Interviewer: The site on this DUF6894 domain-containing protein from an unclassified Bradyrhizobium mixes exposed aromatic and aliphatic side chains with charged loops. How does a nanobody cover the oily parts without burying a charge that has no partner?

The target sequence is: MPRYFFDYRDATGVIRDDVGEDLPGVDVARELALVALGDAARDFTRQGREDRLTIEIRDGEHVVAGATVTVATSWWS

The starting nanobody is: EVKLVESGGGLVQPGGSLRLSCAASGSISNFTFVGWYRQTPGKQRDLVADIILKDSLYYGDSVKGRFTISRDNTKNTVYLQMNSLKPEDTAVYYCYGQESINGKYWGQGTQVTVSS

Structure prediction before any mutation:
């Protein structure tokens, strides 16, 4: 199975994944990243905080997919 | 695979200070989330403070301005400096962390009691 790495990124920097996961393909890696971002978004909303978080997925050293969650509120009258 | 062990809890008078430490058995430089929760009997765990990625800091409203979270990646340790302690801060404090997509870790907790 190919090994995929999940680098987390926000405004303060990046944490590169040195562990990785052996997965059957990029579609599975993307689904895992979306689940993780969904969990983070739920936590942000429960805590009343606004935040933005990106996961970049690498196959070796090449970024092959990515996803971003943004929790923000706007006020309209 | 990573173990988190809290220390520094204890009994303190109101207005006092404590510093909690959370020692990890492995590197925390790759942790995407590290932080502190607390729990009183019969209540759910409440977020006290956390660090997301490098330096995105968050504090719960009841502790903002009194507590400071920090970490030392060379010692694999997360700290919570707690100043101006109140009886309402009495709880079991838990360290937590997340490594990569699927590594979530919790400590066993340390008791903090603020009482006259």
């Amino acid at each position: 199975m190919p090994r995929y790495f999940f680098d987390y990124r926000d405004a303060t920097g990046v944490i590169r994944d040195d562990v990785g996961e052996d997965l059957p393909g990029v579609d599975v890696a993307r689904e895992l990243a979306l689940v993780a971002l969904g969990d983070a978004a739920r936590d942000f909303t429960r805590q009343g905080r606004e935040d933005r978080l990106t996961i970049e997925i690498r196959d070796g050293e090449h970024v092959v997919a990515g996803a971003t969650v943004t929790v923000a509120t706007s006020w309209w009258s | 695979e990573v173990k988190l062990v809290e220390s520094g809890g204890g009994l303190v008078q109101p207005g006092g200070s404590l510093r909690l430490s959370c020692a990890a058995s492995g590197s925390i430089s790759n942790f995407t989330f590290v932080g502190w929760y607390r729990q009183t009997p019969g209540k759910q765990r409440d977020l006290v403070a956390d660090i997301i990625l490098k330096d995105s800091l968050y504090y719960g409203d009841s502790v903002k301005g009194r507590f400071t979270i920090s970490r030392d990646n060379t010692k694999n340790t997360v700290y919570l400096q707690m100043n101006s302690l109140k009886p309402e801060d009495t709880a079991v404090y838990y360290c937590y962390g997340q490594e990569s997509i699927n590594g979530k870790y919790w400590g066993q907790g340390t008791q903090v009691t603020v009482s006259s």

Designer: Every structure and binding outcome here is computed, not measured. Numbering runs sequentially along each chain, with no antibody scheme. Mutations are always in the binder, and each round is compared with the parent sequence, the best design so far.

In the starting model, the binder's CDR1 meets target Y8, I15 and D18. CDR2 stretches from the target's Y8 strand to F44, Q47 and R49. In CDR3, binder I101 nestles against target F6, Y8, L32 and A36.

Interviewer: Up, down or flat: binding after F33Y+E99G+N102D?

Designer: Sharply down, by prediction, with no reliable binding pose. Binder F33 in CDR1 rests on target Y8 and L53, where an added hydroxyl may lack a partner. In CDR3, E99 only grazes target V19, while N102 hydrogen-bonds to target E21. Aspartate there would face another acid, so repulsion is plausible.

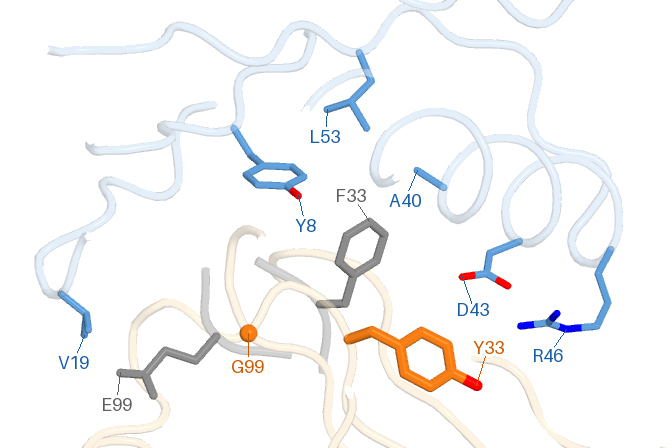
F33Y and E99G near target Y8, V19 and L53, with old side chains gray, new ones orange and target residues blue. Each close-up shows one of several predicted models, with close polar atoms joined by dashes; only those that persist from model to model count as bonds in the text.

Interviewer: Is S29T+L53F+S56G bad news for binding?

Designer: Yes, predicted binding suffers badly, and the model cannot place the binder with confidence. Binder S29 and S56 make only glancing contact, but binder L53 in CDR2 sits against target Y8, R9, D10, I15 and L53. A rigid ring may not fit that space, though the other mutations could contribute.

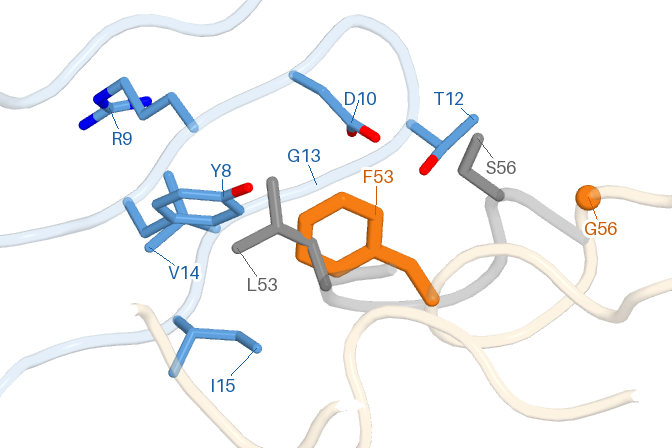
L53F and S56G with target Y8, R9, D10, T12 and I15.

Interviewer: What happens to binding with N30R+L53Y+S100F?

Designer: It is predicted to get much weaker, with no settled pose. Besides putting a ring at position 53, this replaces two small polar residues with bulky ones. In the parent sequence, N30 in CDR1 hydrogen-bonds to target D18, and S100 in CDR3 to target D17. Phenylalanine cannot supply that side-chain bond.

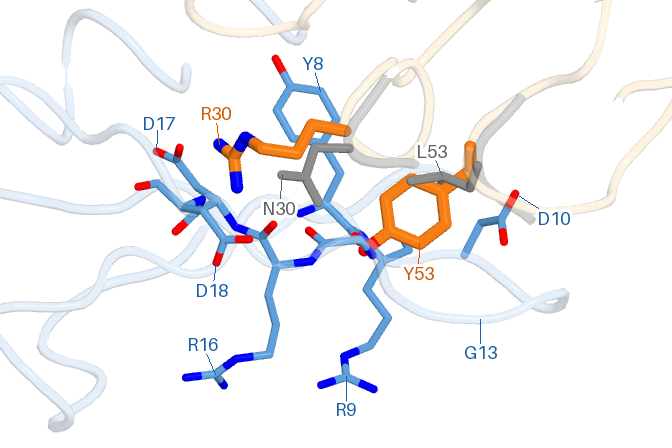
L53Y and N30R, laid onto the parent's pose, near target Y8, I15, D17 and D18.

Interviewer: Does I52W+S56N improve binding?

Designer: No, predicted binding is worse. In CDR2, W52 touches target F44 just as isoleucine does, and N56 gains a hydrogen bond to target D51. However, binder F33 loses contact with target Y8. The larger side chains may shift the neighboring packing at a cost the new bond doesn't repay.

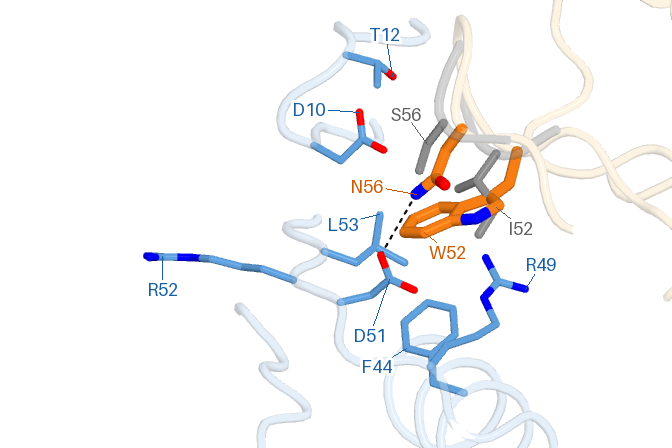
I52W and S56N with target F44, R49 and D51.

Interviewer: Where does F33Y+L53A land relative to the parent sequence?

Designer: Far below it in the predictions, without a trustworthy pose. Both original side chains lean on target Y8 and L53. Alanine removes most of the leucine's surface, and tyrosine adds polarity to the same patch. Either could be responsible.

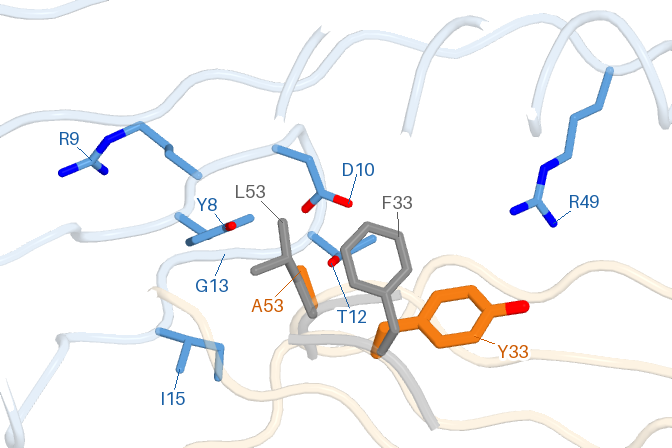
L53A and F33Y, overlaid on the parent's pose, beside target Y8, R9, D10 and I15.

Interviewer: Up, down or flat after T32I+D55Q+S56A?

Designer: Down, the model says. I32 in CDR1 keeps threonine's contacts with target Y8 and I15. In CDR2, Q55 still touches target T12 but lacks the backbone hydrogen bond D55 makes there, and A56 has no steady contact. Binder N30 also loses target D18, F33 loses Y8 and K54 loses its packing on T12. Extra contact between binder N102 and target E21 apparently doesn't compensate.

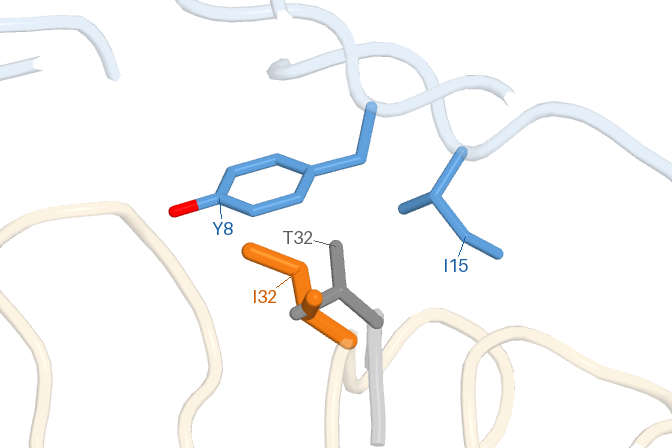
T32I against target Y8 and I15.

Interviewer: Is D50E+L53H+Y58Q bad news?

Designer: Yes, computed binding falls steeply, and the pose becomes uncertain. All three sit in CDR2. Binder D50 forms a salt bridge with target R49, and glutamate keeps the charge but changes its reach. Binder Y58 lies against target Q47 and R49 and hydrogen-bonds to the Q47 backbone. Glutamine gives up that ring, while histidine makes position 53 more polar.

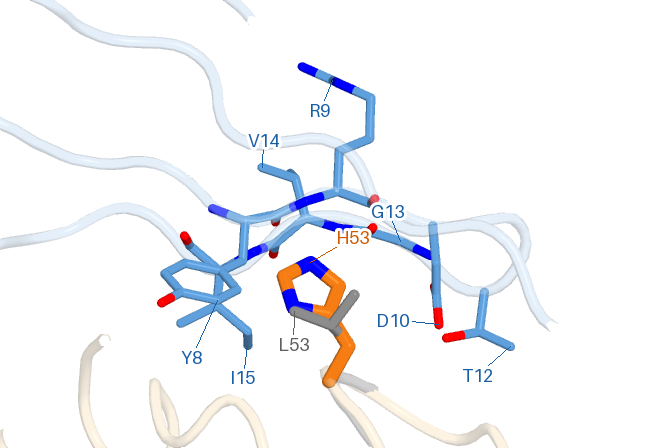
L53H, placed on the parent's pose, among target Y8, R9, D10 and I15.

Interviewer: What happens if we go with N30S+L53I?

Designer: Predicted binding weakens, and again there is no dependable pose. Serine may be too short to reach target D18 as asparagine does. Isoleucine is as large and oily as leucine but branches closer to the backbone, so shape may matter at binder position 53.

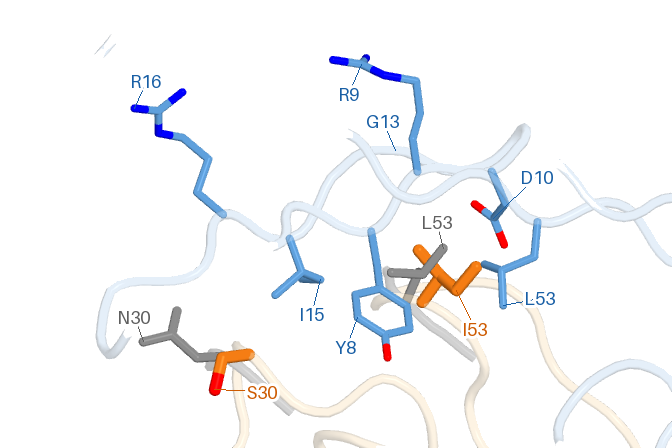
L53I and N30S, superimposed on the parent's pose, near target Y8, I15 and R16.

Interviewer: Does T32I+S100G+N102R improve binding?

Designer: No, it's roughly neutral by prediction, so the parent sequence stays. Binder R102 forms salt bridges with target D17 and E21 and lies against V19, which suits this acidic loop. I32 keeps the old contacts, I101 gains a backbone hydrogen bond to target Y8, and F33 trades target Y8 for F44. But G100 gives up serine's bond to target D17, and binder N30 and Q98 lose theirs to D18 and Y8. Gains and losses seem to cancel.

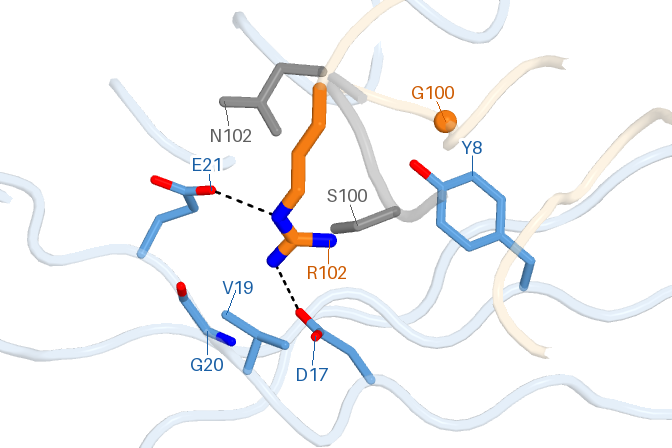
N102R and S100G with target Y8, D17, V19 and E21.

Interviewer: Where does L53M+Y58E+S100L land?

Designer: Far below the parent sequence, as modelled, with no convincing pose. Methionine is oily but lacks leucine's branched shape. Glutamate at 58 might attract target R49, yet it removes the ring covering Q47 and R49. Leucine at 100 replaces a hydrogen-bond donor beside target D17. Their effects can't be separated.

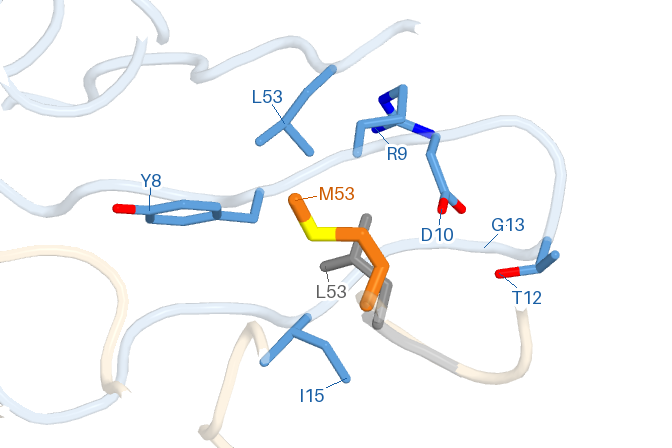
L53M, laid onto the parent's pose, with target Y8, R9, D10 and I15.

Interviewer: Up, down or flat after S29H+D50L?

Designer: A large predicted drop, with the binder's placement unresolved. S29 in CDR1 only brushes target I15, so the likelier cause is D50L, which swaps the charged partner of target R49 for a hydrocarbon. Crowding by histidine remains possible.

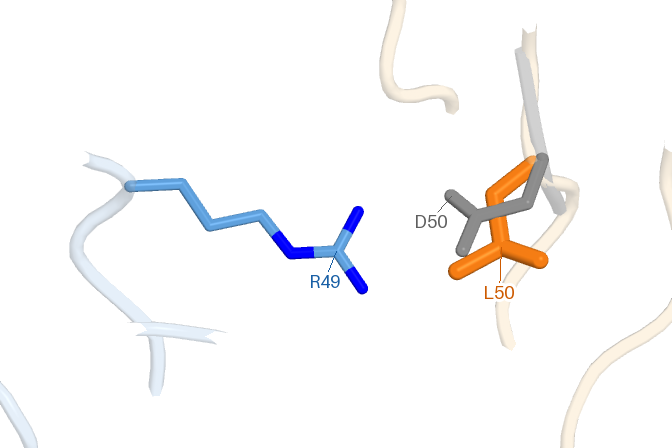
D50L, overlaid on the parent's pose, beside target R49.

Interviewer: Is S56A+Y58F bad news for binding?

Designer: Yes, predicted binding suffers heavily, and no firm pose emerges. Each mutation removes just a hydroxyl from CDR2. That of Y58 bonds to the backbone of target Q47, while S56 sits loosely near target D10, T12 and D51. Those contacts don't readily explain so large a fall.

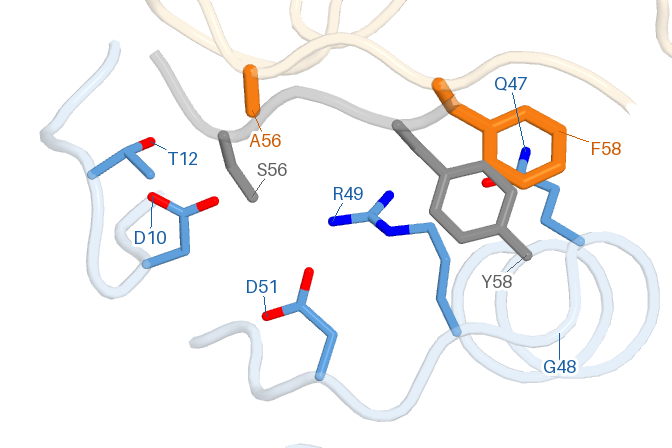
Y58F and S56A with target D10, Q47, R49 and D51.

Interviewer: What happens with N30Q+Y58Q?

Designer: Binding is expected to be much weaker, and the model finds no clear pose. Glutamine at 30 keeps the amide but lengthens its reach, which may spoil the bond to target D18. At 58 it can hydrogen-bond but offers no flat face to target Q47 and R49.

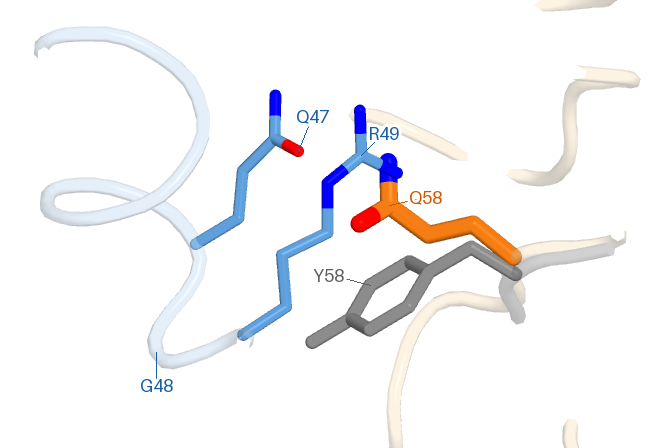
Y58Q, placed on the parent's pose, near target Q47, G48 and R49.

Interviewer: Does K54I+Y58F improve binding?

Designer: Yes, predicted binding improves, and this becomes the parent sequence. In CDR2, I54 keeps lysine's backbone hydrogen bond to target T12 and its contacts with T12, G13 and I15. That uncharged surface may prefer a neutral side chain. F58 loses the hydrogen bond but still covers target Q47 and R49, and binder I52 now reaches R49 too. So the hydroxyl at 58 is dispensable here, though neither mutation alone can take the credit.

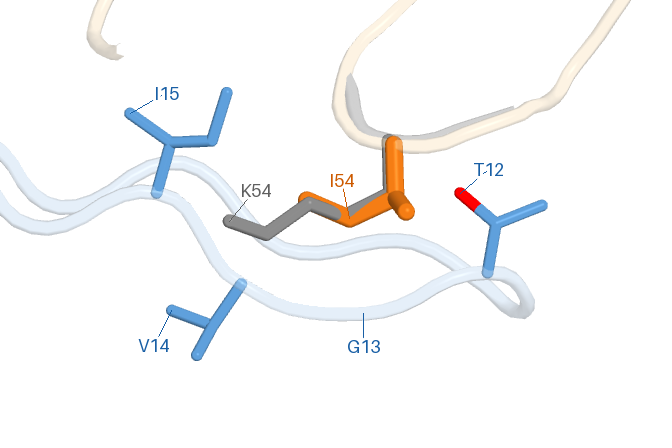
K54I against target T12, G13, V14 and I15.

Interviewer: Where does F33L+S56D land relative to that parent?

Designer: Far below it by prediction, with no reliable pose. Leucine removes the binder's aromatic contact with target Y8. Aspartate at 56 would be near target R49 but also the acids D10 and D51, so repulsion may outweigh attraction.

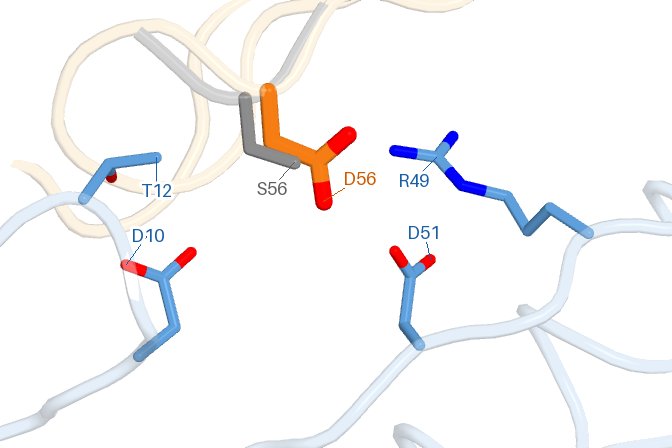
S56D with target D10, T12, R49 and D51.

Interviewer: Up, down or flat after T32S+L53F+I54L?

Designer: Steeply down in the model, and the pose is in doubt. All three original residues touch target I15. Serine drops a methyl group, leucine moves a branch, and phenylalanine again puts a ring at 53. Together they may disrupt the fit around target Y8 and I15.

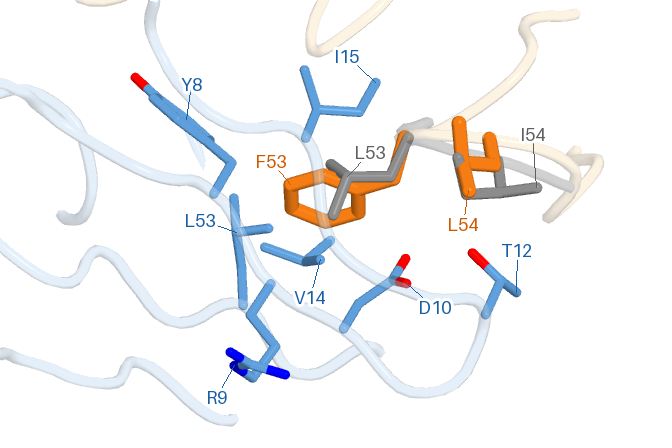
L53F and I54L, superimposed on the parent's pose, with target Y8, T12, V14 and I15.

Interviewer: Is F33V+I52K bad news?

Designer: Yes, predicted binding drops a long way, with no credible pose. Valine is probably too short to replace the ring against target Y8. Binder I52 rests on target F44 and R49, so lysine would bring a positive charge to an oily ring and another positive charge.

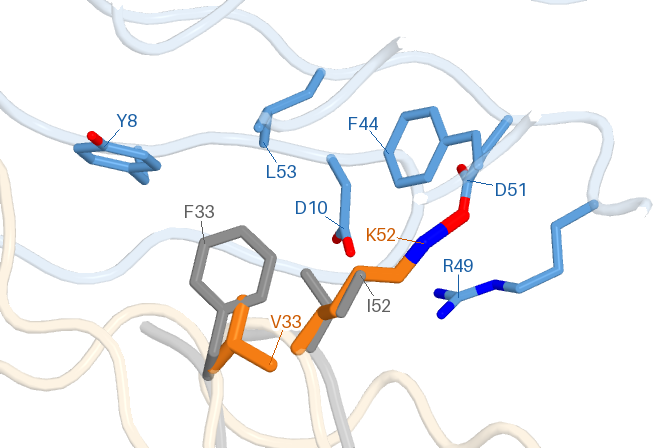
I52K and F33V near target Y8, F44 and R49.

Interviewer: What happens if we go with I54Y+F58Y+E99H?

Designer: Predicted binding improves, making this the new parent sequence. Binder Y54 keeps the earlier contacts, extends onto target V14 and hydrogen-bonds to its backbone. In CDR3, E99 sits close to the like-charged target D18, whereas H99 drops that negative charge and rests on target V19. Y58 covers target Q47 and R49 without regaining its old hydrogen bond. Binder S56 gains hydrogen bonds to R49, while D55 loses its backbone bond to T12. Wider packing and less repulsion could both contribute.

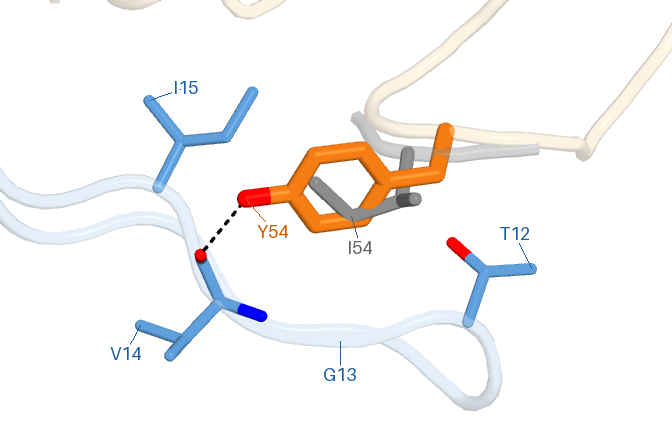
I54Y alongside target T12, G13, V14 and I15.

Interviewer: Does L53I+Y54T+N102D improve binding?

Designer: No, predicted binding is far worse, with no secure pose. Isoleucine reshapes the contact with target Y8 and I15, and threonine probably lacks tyrosine's reach along target V14. Binder N102 now only skims target E21, but aspartate would still put like charges close together.

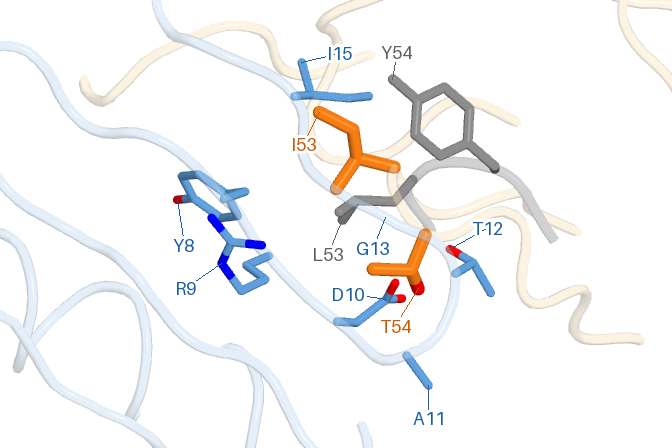
L53I and Y54T, laid onto the parent's pose, near target Y8, D10, T12 and I15.

Interviewer: Which design comes out best overall?

Designer: The one from I54Y+F58Y+E99H. Position 58 is back to tyrosine, so it differs from the start only by K54Y+E99H. It is predicted to bind far better than the start, with moderate confidence in the modelled interface.

Its sequence is: EVKLVESGGGLVQPGGSLRLSCAASGSISNFTFVGWYRQTPGKQRDLVADIILYDSLYYGDSVKGRFTISRDNTKNTVYLQMNSLKPEDTAVYYCYGQHSINGKYWGQGTQVTVSS

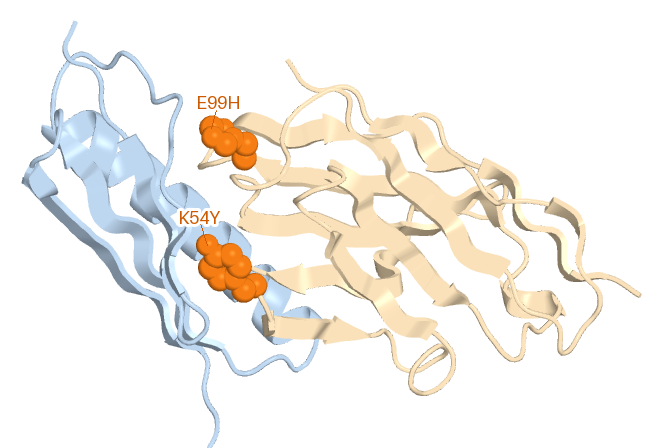
The final complex, with the target pale blue, the binder pale orange and side chains that differ from the start as orange spheres.

Interviewer: So what does this target want from a binder?

Designer: The predictions favor a closely fitted hydrophobic center around target Y8, made by binder T32, F33, L53 and I101. Every variant replacing F33 or L53 fares worse, though always alongside other mutations, and I101 is never varied.

Around that center, they favor a neutral side chain at binder position 54, with tyrosine spanning target T12 to I15 in the best design. Near target F44, Q47 and R49, they favor aspartate at 50, isoleucine at 52, serine at 56 and an aromatic ring at 58. Along the target's acidic loop, the best design has small hydrogen-bond donors at 30 and 100, and histidine at 99.

The predictions argue against acids facing target D18, E21 or D51, a positive charge beside R49, and reshaping the leucine at binder position 53. They also suggest that a new hydrogen bond or salt bridge is worth little if existing contacts loosen to make it.